# Nanobody mutations against a DUF3024 domain-containing protein

The target was a DUF3024 domain-containing protein from Lewinellaceae.

Target sequence: MDNIKEYLDQYVQSIRPPAEIRPNLDINYSIENHSVYINEVRPRDYGNLADYRSYPNVKFTYVKSRNIWKIYWMRADLKWHAYTPAKEVNTIEDAIKVYDADEYGCFKG

Starting nanobody binder, numbered sequentially along the chain: QVQLAESGGGLVQAGGSLRLSCAASGRTSSLYSMGWFRQAPGKERDFVAGIKFDDGTTYYADSVKGRFTITRDNYKNTLYLQMDSLKPEDTAVYYCKGRNYDSEELRLYHVWGQGTLVTVSS

This is the structural model for those sequences.
């Protein structure tokens, strides 16, 4: 767990927008149960810096019985869908590589 | 919108060098980082190297550390990848990628170039 958090901290720092943009548009991660989420953080209403929302665009879910990670993406219907190009990977590092590549523009396209 | 165009690919013997270029055009003021990925036939697209514009921090895949160097010409919005000590396993289509924001839509975007082929013969 601590090892995963250190890796995620380093990764997220490497992809954040410039500091001057962050009050209106930033990236963070969250961990809930067995899932890791990468989120865009922005105000609900443009320019309202007092009312921030977190919008996940990828979920990595650890499946303990198989020792693998499943990758899901958030589509316009606001539901999690399996990421068909790479449904399962062996490590969180591999999951991050798939997300970072964003080969088909599903996460940030 | 931002457009990326790669150039500099070609055929080279193992141990040789190539320099790739990626020219960015359009709404380039909203680009905040760029990088290189590569994809061999039938394989996934893998990260190679990246650079953050705000502090100049560079990142490299372990497989290319010490052999590849990423640089950026701030005035021309051009990204370079100097590839030295090339190996046959470096054979791939190399893609330039940009990370971008849109302050009006409050969105982060990725943008890709079309790719340039590098072939390293033994």
């Amino acid at each position: 767990m601590d090892n995963i958090k250190e890796y995620l901290d380093q990764y997220v720092q490497s992809i954040r927008p410039p500091a001057e943009i962050r009050p209106n548009l930033d990236i963070n991660y969250s961990i809930e149960n067995h899932s890791v989420y990468i989120n865009e953080v922005r105000p609900r209403d443009y320019g309202n810096l007092a009312d921030y929302r977190s919008y996940p665009n990828v979920k990595f879910t650890y499946v303990k019985s198989r020792n693998i990670w499943k990758i899901y993406w958030m589509r316009a219907d606001l539901k999690w869908h399996a990421y068909t190009p790479a449904k399962e990977v062996n490590t969180i590092e591999d999951a991050i590589k798939v997300y970072d590549a964003d080969e088909y523009g599903c996460f940030k396209g | 919108q931002v457009q990326l165009a790669e150039s500099g690919g070609g055929l080279v013997q193992a141990g040789g060098s190539l320099r790739l270029s990626c020219a960015a055009s359009g709404r380039t003021s909203s680009l905040y980082s760029m990088g290189w990925f590569r994809q061999a036939p039938g394989k996934e697209r893998d990260f190679v190297a990246g650079i953050k514009f705000d502090d100049g921090t560079t990142y490299y895949a372990d497989s290319v550390k010490g052999r590849f160097t990423i640089t950026r010409d701030n005035y021309k919005n051009t990204l370079y990848l100097q590839m030295d000590s090339l190996k046959p396993e470096d054979t791939a289509v190399y893609y330039c990628k940009g990370r971008n924001y849109d302050s009006e839509e409050l969105r982060l975007y990725h943008v890709w170039g079309q790719g340039t082929l590098v072939t390293v013969s033994s």

All structures and outcomes here were computed, and none rests on a binding measurement.

## 1. p.Leu106Asp and p.Tyr109Asp

Predicted binding strength for the p.Leu106Asp, p.Tyr109Asp variant was about level with the starting design, which remained the running best. In the binder's CDR3, Leu106 had packed against target Asn24, Arg42 and Tyr46, whereas Asp106 formed a salt bridge and a backbone hydrogen bond with Arg42. Position 109 stayed peripheral. Hydrogen bonds to target Glu40 and Asp102 were lost elsewhere, possibly offsetting the new charge pair.

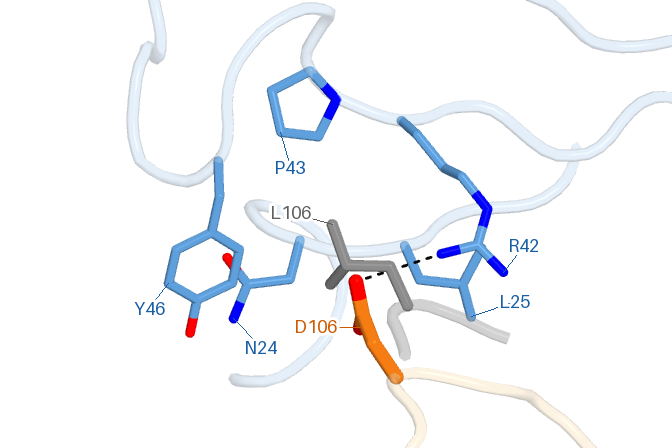
The p.Leu106Asp site near target Asn24, Arg42 and Tyr46, with the old side chain gray, the new one orange and target residues blue. These views use one predicted model apiece and draw its polar contacts as dashes; the text counts only contacts that most of the models share.

## 2. p.Tyr101Ile and p.His110Asn

With p.Tyr101Ile and p.His110Asn in CDR3, the modelled complex bound more tightly, and this design became the running best. Ile101 kept tyrosine's hydrophobic contact with target Ile21, while Asn110 gave up histidine's hydrogen bonds to target Asp102 and Lys108. The gain may have arisen elsewhere: binder Tyr32 acquired a hydrogen bond to the target Ile15 backbone, and binder Lys97 a salt bridge with target Asp100.

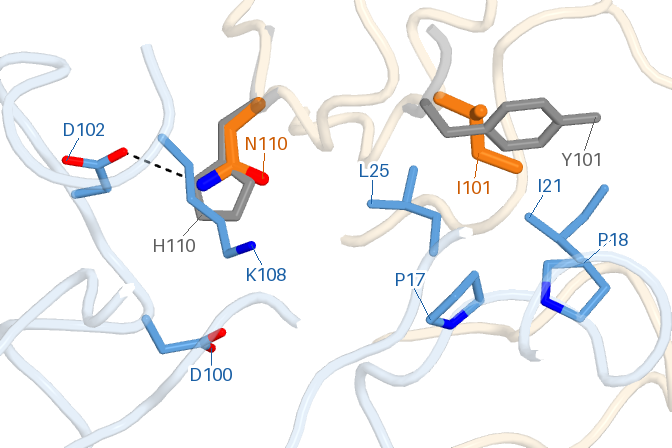
The p.Tyr101Ile and p.His110Asn sites with target Ile21, Asp102 and Lys108.

## 3. p.Tyr32His and p.Tyr109Asn

The predicted effect of p.Tyr32His and p.Tyr109Asn on binding was strongly negative. In CDR1, Tyr32 had lain against target Arg16, Pro17 and Pro18 while hydrogen-bonding to the Ile15 backbone. The shorter histidine retained only the proline contacts. Binder position 109 scarcely met the target either way, making the lost reach at 32 the likelier cause.

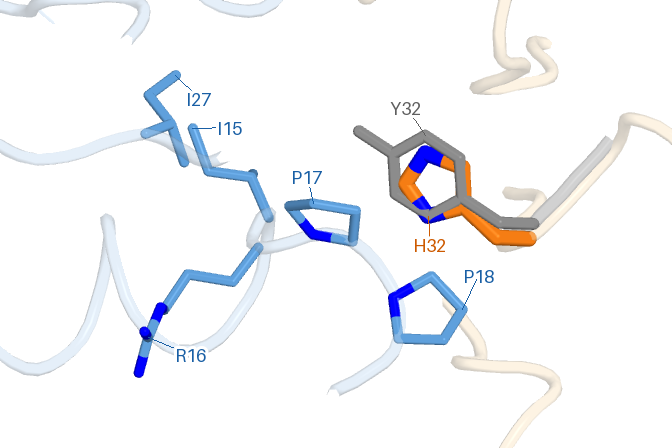
The p.Tyr32His site beside target Ile15, Arg16, Pro17 and Pro18.

## 4. p.Lys97His and p.Leu108Lys

After p.Lys97His and p.Leu108Lys, predicted binding to the target was greatly reduced. The variant could not be placed reliably, so only the former contacts of these CDR3 residues were informative. Lys97 had paired with target Asp100, and Leu108 had nestled against target Pro17, Leu25, Ile27 and Glu40. A mostly neutral histidine would weaken the charge pair, and lysine would put a charge on a largely hydrophobic patch.

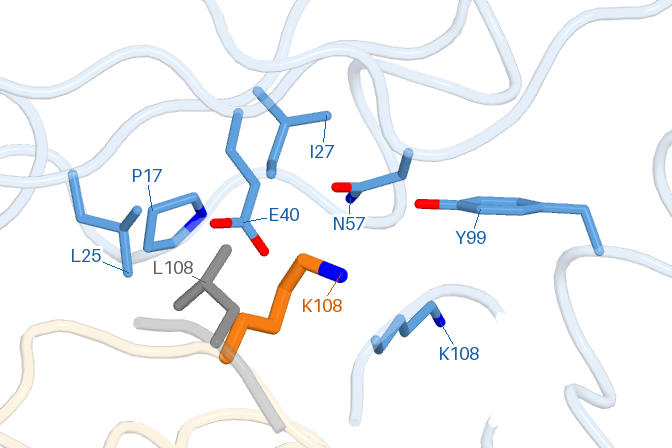
The p.Leu108Lys site among target Pro17, Leu25, Ile27 and Glu40.

## 5. p.Tyr32Ile and p.Asn110Tyr

The p.Tyr32Ile, p.Asn110Tyr variant was predicted to bind much less strongly than the running best. No dependable complex emerged. Isoleucine lacks both the ring that binder Tyr32 laid against the target's prolines and a side-chain hydrogen-bond donor. Tyrosine also added bulk where binder Asn110 had only brushed target Asp102 and Lys108. Either change could have contributed.

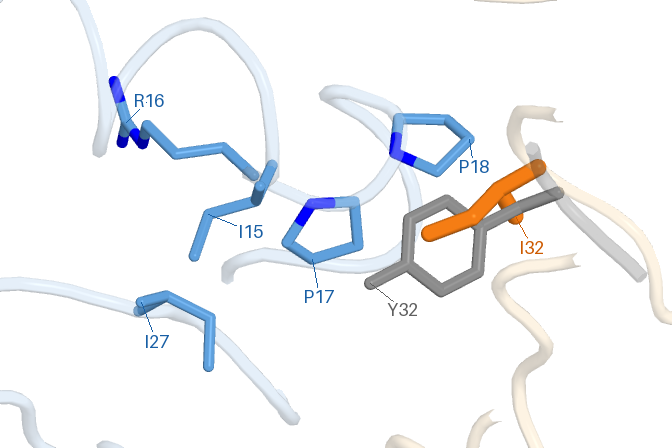
The p.Tyr32Ile site beside target Ile15, Arg16, Pro17 and Pro18.

## 6. p.Arg107Trp and p.Leu108Ser

When p.Arg107Trp and p.Leu108Ser were introduced, the running best remained by far the better predicted binder. The variant's placement was uncertain. Binder Arg107 had only grazed target Leu25, Glu40 and Arg42, whereas Leu108 had covered the hydrophobic patch. A small, polar serine would probably leave that patch poorly filled, although the bulky tryptophan may also have interfered.

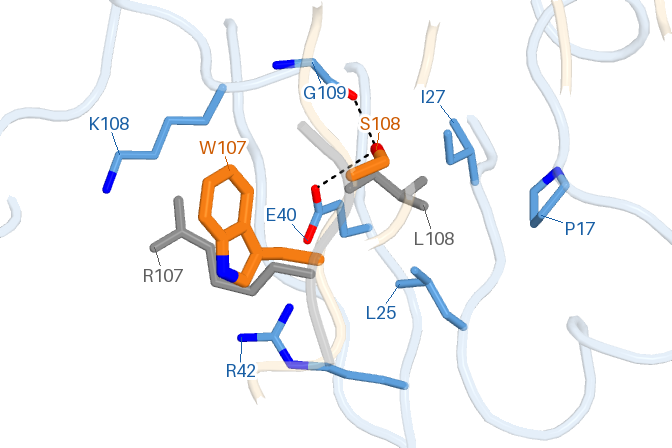
The p.Arg107Trp and p.Leu108Ser sites with target Pro17, Leu25, Ile27, Glu40 and Arg42.

## 7. p.Arg99His and p.Arg107Glu

Computed binding strength for the p.Arg99His, p.Arg107Glu variant was far below that of the running best. Again, no binding arrangement was convincing. In CDR3, Arg99 had both contacted target Ile15 and formed a salt bridge with Asp100, a dual role for which histidine has little reach or charge. Glutamate at 107 may also have been repelled by target Glu40.

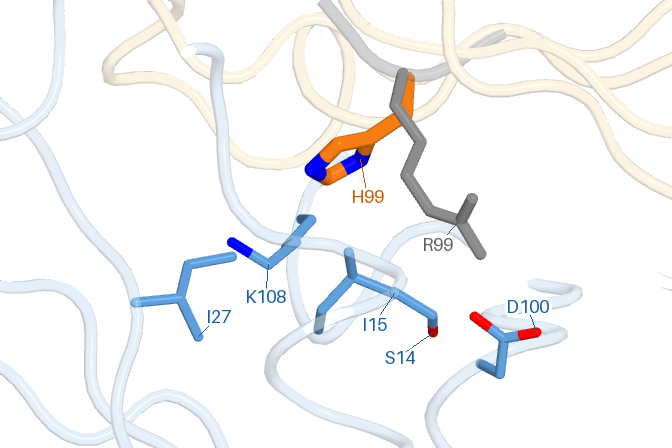
The p.Arg99His site, with the variant laid onto the earlier design's pose, near target Ile15 and Asp100.

## 8. p.Lys52Arg and p.Tyr109Arg

The complex carrying p.Lys52Arg and p.Tyr109Arg was predicted to be tighter, and this design became the running best. In CDR2, Lys52 had hydrogen-bonded to the backbone of target Gln13. Arginine, with more donor groups, bonded instead to the backbone at both Ser14 and Arg16, despite the like charge of nearby target Arg22. Binder Arg109 reached the target Lys108 backbone, and binder Arg107 gained a salt bridge with target Glu40. These polar gains plausibly outweighed the packing lost at target Asn24 and Ile27.

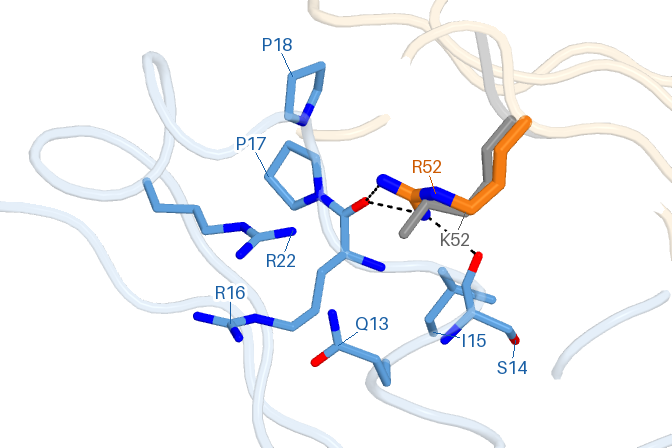
The p.Lys52Arg site with target Gln13, Ser14, Arg16 and Arg22.

## 9. p.Tyr32Asp and p.Ile101Val

Together, p.Tyr32Asp and p.Ile101Val had a negative effect on predicted binding. Binder Val101 still touched target Ile21, but Asp32 kept only Pro18 among tyrosine's partners. Binder Lys97 and Arg99 also lost their salt bridges with target Asp100. A new contact between binder Asp54 and target Pro18 apparently did not compensate.

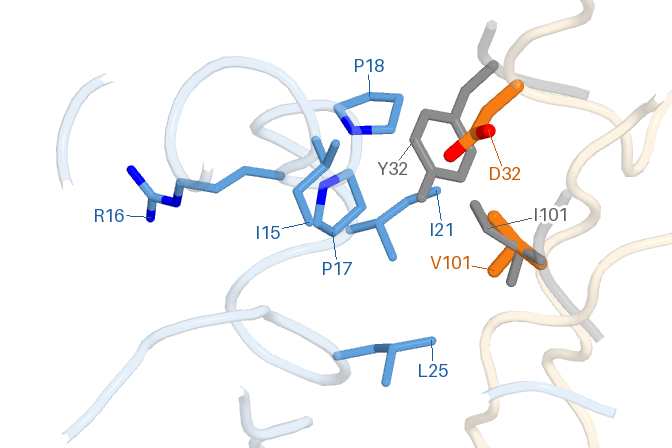
The p.Tyr32Asp and p.Ile101Val sites with target Ile15, Pro17, Pro18 and Ile21.

## 10. p.Leu106Ile and p.Leu108Ile

Modelled binding after p.Leu106Ile and p.Leu108Ile was essentially unchanged, and the running best was retained. Binder Ile106 preserved the contacts with target Leu25, Arg42 and Tyr46. Ile108 kept target Pro17, Leu25 and the backbone hydrogen bond to Glu40, while trading packing against Glu40 for Ile27 and Lys108. Both sites seemed to accept an aliphatic side chain of the same size.

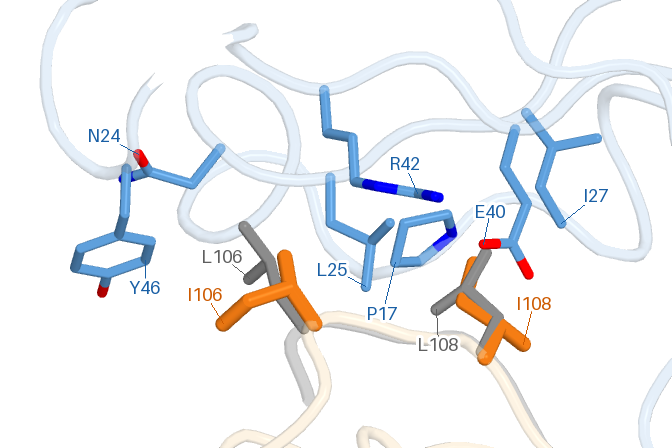
The p.Leu106Ile and p.Leu108Ile sites with target Pro17, Leu25, Ile27, Arg42 and Tyr46.

## 11. p.Arg52Trp and p.Lys97Tyr

The variant with p.Arg52Trp and p.Lys97Tyr was expected to bind far more weakly than the running best. Binder Trp52 rested against target Ser14, Ile15 and Arg16 without arginine's backbone hydrogen bonds. Tyr97 made no lasting contact, forfeiting the salt bridge and hydrogen bond with target Asp100, and binder Tyr32 lost its hydrogen bond too. Aromatic bulk appeared a poor substitute for these polar interactions.

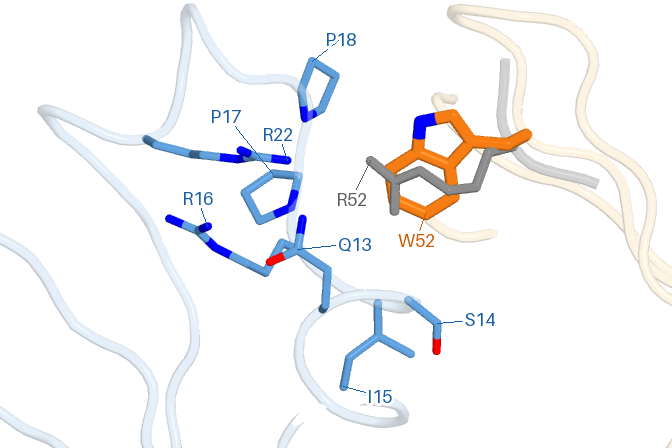
The p.Arg52Trp site beside target Ser14, Ile15 and Arg16.

## 12. p.Arg52Ile and p.Arg99Pro

With p.Arg52Ile and p.Arg99Pro in place, the running best was the better predicted binder by a wide margin. The modelled arrangement was too uncertain to interpret. Isoleucine's side chain could not supply the hydrogen bonds to target Ser14 and Arg16. Proline removed a charge partner of target Asp100 and may also have distorted CDR3.

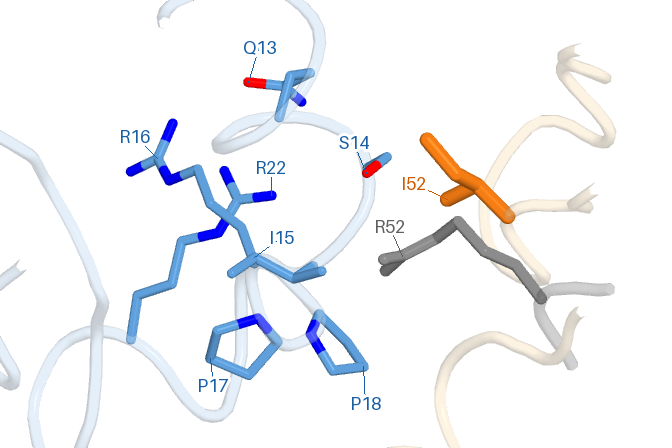
The p.Arg52Ile site beside target Ser14, Arg16 and Arg22.

## 13. p.Tyr32Ser and p.Asp54Gln

Predicted binding strength for the p.Tyr32Ser, p.Asp54Gln variant was much lower than for the running best. No trustworthy complex was obtained. Asp54, in CDR2, had only skimmed target Pro18, so the loss of binder Tyr32 seemed the likelier cause. Serine retains a hydroxyl but lacks the length and ring surface to span target Ile15 to Pro18.

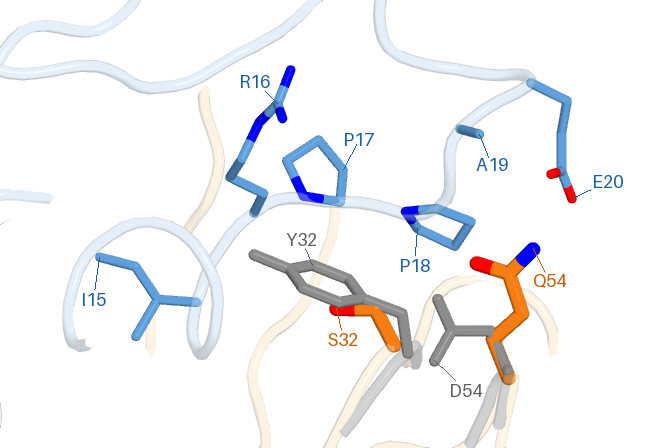
The p.Tyr32Ser and p.Asp54Gln sites, with the variant laid onto the earlier design's pose, near target Ile15, Arg16, Pro17 and Pro18.

## 14. p.Asp55Asn and p.Tyr59Glu

The modelled complex with p.Asp55Asn and p.Tyr59Glu bound more tightly, and both CDR2 mutations entered the running best. Neither new residue made steady contact, and tyrosine's packing against target Ser14 was lost, so local contacts did not explain the gain. Elsewhere, binder Asp54 met target Pro18, binder Leu108 regained target Ile27, and binder Asn110 formed a backbone hydrogen bond with target Lys108.

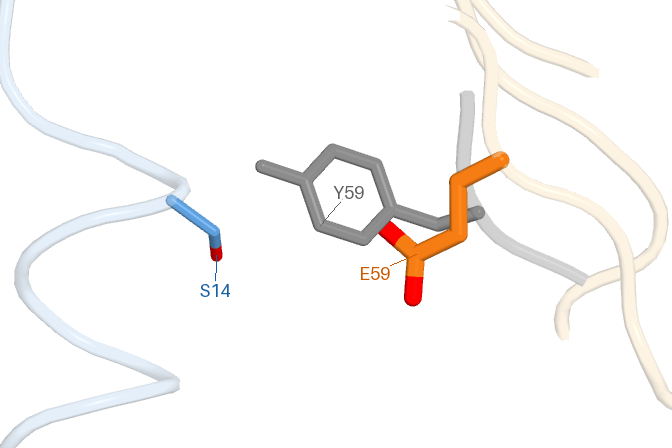
The p.Tyr59Glu site beside target Ser14.

## 15. p.Arg52Lys and p.Leu108Phe

The computed effect of p.Arg52Lys and p.Leu108Phe on binding was sharply negative. Binder Lys52 made only glancing contact with target Gln13 and Ser14, so positive charge alone did not preserve arginine's hydrogen bonds. Phe108 touched more of the target than leucine had, including Asp26, but lacked the backbone hydrogen bond to Glu40. The larger ring may have displaced the loop.

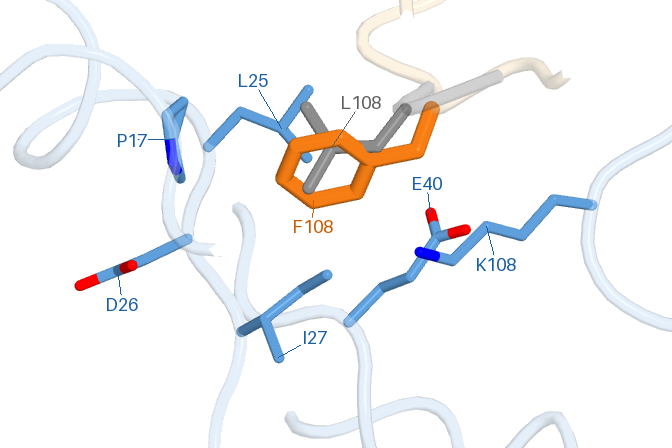
The p.Leu108Phe site among target Pro17, Leu25, Asp26, Ile27 and Glu40.

## 16. p.Asp54Pro and p.Asn110Ala

Following p.Asp54Pro and p.Asn110Ala, predicted binding fell steeply. In the running best, binder Asp54 touched target Pro18, while Asn110 packed against and hydrogen-bonded to target Asp102 and Lys108. Neither replacement held a contact, and binder Tyr32 lost its hold on target Ile15 and Arg16. Alanine's lack of a polar group and proline's rigidity were both plausible causes.

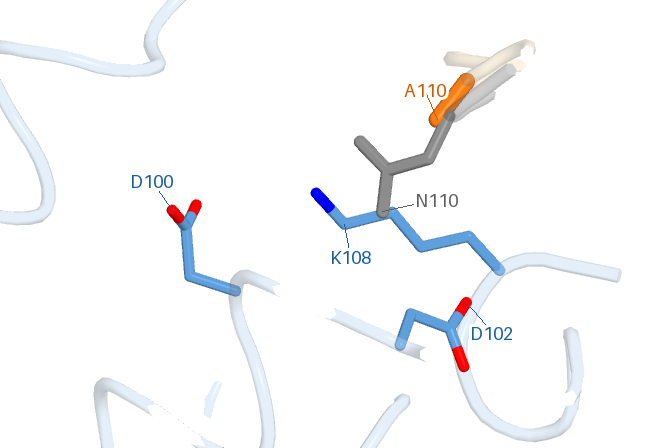
The p.Asn110Ala site with target Asp100, Asp102 and Lys108.

## 17. p.Arg109Tyr and p.Asn110Tyr

The p.Arg109Tyr, p.Asn110Tyr variant was predicted to bind much less strongly than the running best. Binder Arg109 had by then been hydrogen-bonding to the target Gly109 backbone, whereas tyrosine made no persistent contact. Tyr110 still bonded to target Asp102 but lost the backbone pairing with Lys108. The two rings may have loosened CDR3 from the target's C-terminus.

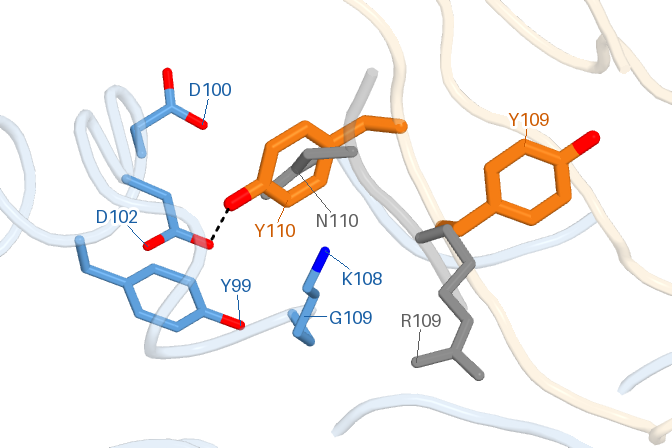
The p.Arg109Tyr and p.Asn110Tyr sites with target Asp102, Lys108 and Gly109.

## Final design

Design 14 was the best overall, combining p.Lys52Arg, p.Asp55Asn, p.Tyr59Glu, p.Tyr101Ile, p.Tyr109Arg and p.His110Asn. Its interface was modelled with confidence, and its predicted binding far exceeded that of the starting design.

Final sequence: QVQLAESGGGLVQAGGSLRLSCAASGRTSSLYSMGWFRQAPGKERDFVAGIRFDNGTTEYADSVKGRFTITRDNYKNTLYLQMDSLKPEDTAVYYCKGRNIDSEELRLRNVWGQGTLVTVSS

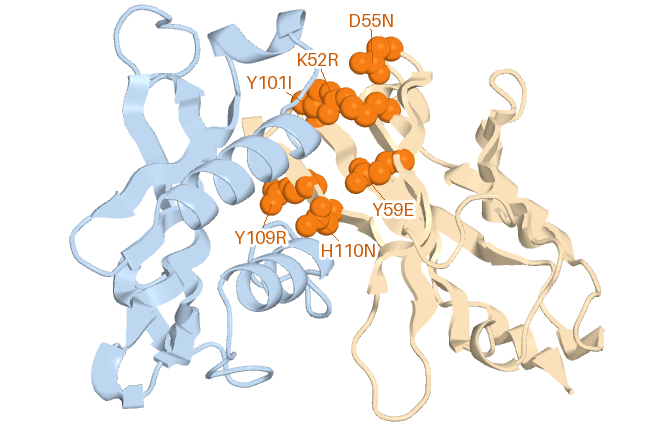
The whole final complex, with the target pale blue, the binder pale orange and the side chains that differ from the start as orange spheres.

## What the predictions favored

Because mutations came in pairs, each positional preference was an inference. Along target Ser14 to Pro18, the predictions favored binder Tyr32 and Arg52, which offered long side chains and hydrogen bonds to the target backbone. Target Asp100 was best served by the positive charges of binder Lys97 and Arg99.

The hydrophobic patch of target Pro17, Leu25 and Ile27 suited leucine or isoleucine at binder 108, with the backbone hydrogen bond to target Glu40 intact. An aliphatic residue at binder 101 suited target Ile21, while binder 106 tolerated leucine, isoleucine or aspartate beside target Arg42. Binder Arg107 paired with target Glu40, and binder Arg109 and Asn110 supplied hydrogen bonds near the target's C-terminus. In the framework, binder Arg45 and Trp112 added contacts with target Glu103 and Ala101, although neither was varied.

The predictions disfavored replacing binder Tyr32, Arg52, Lys97, Arg99 or Arg107, placing a charged, small polar or aromatic residue at 108, and putting alanine or tyrosine at 110. Added bulk did not appear to make up for lost hydrogen bonds and salt bridges.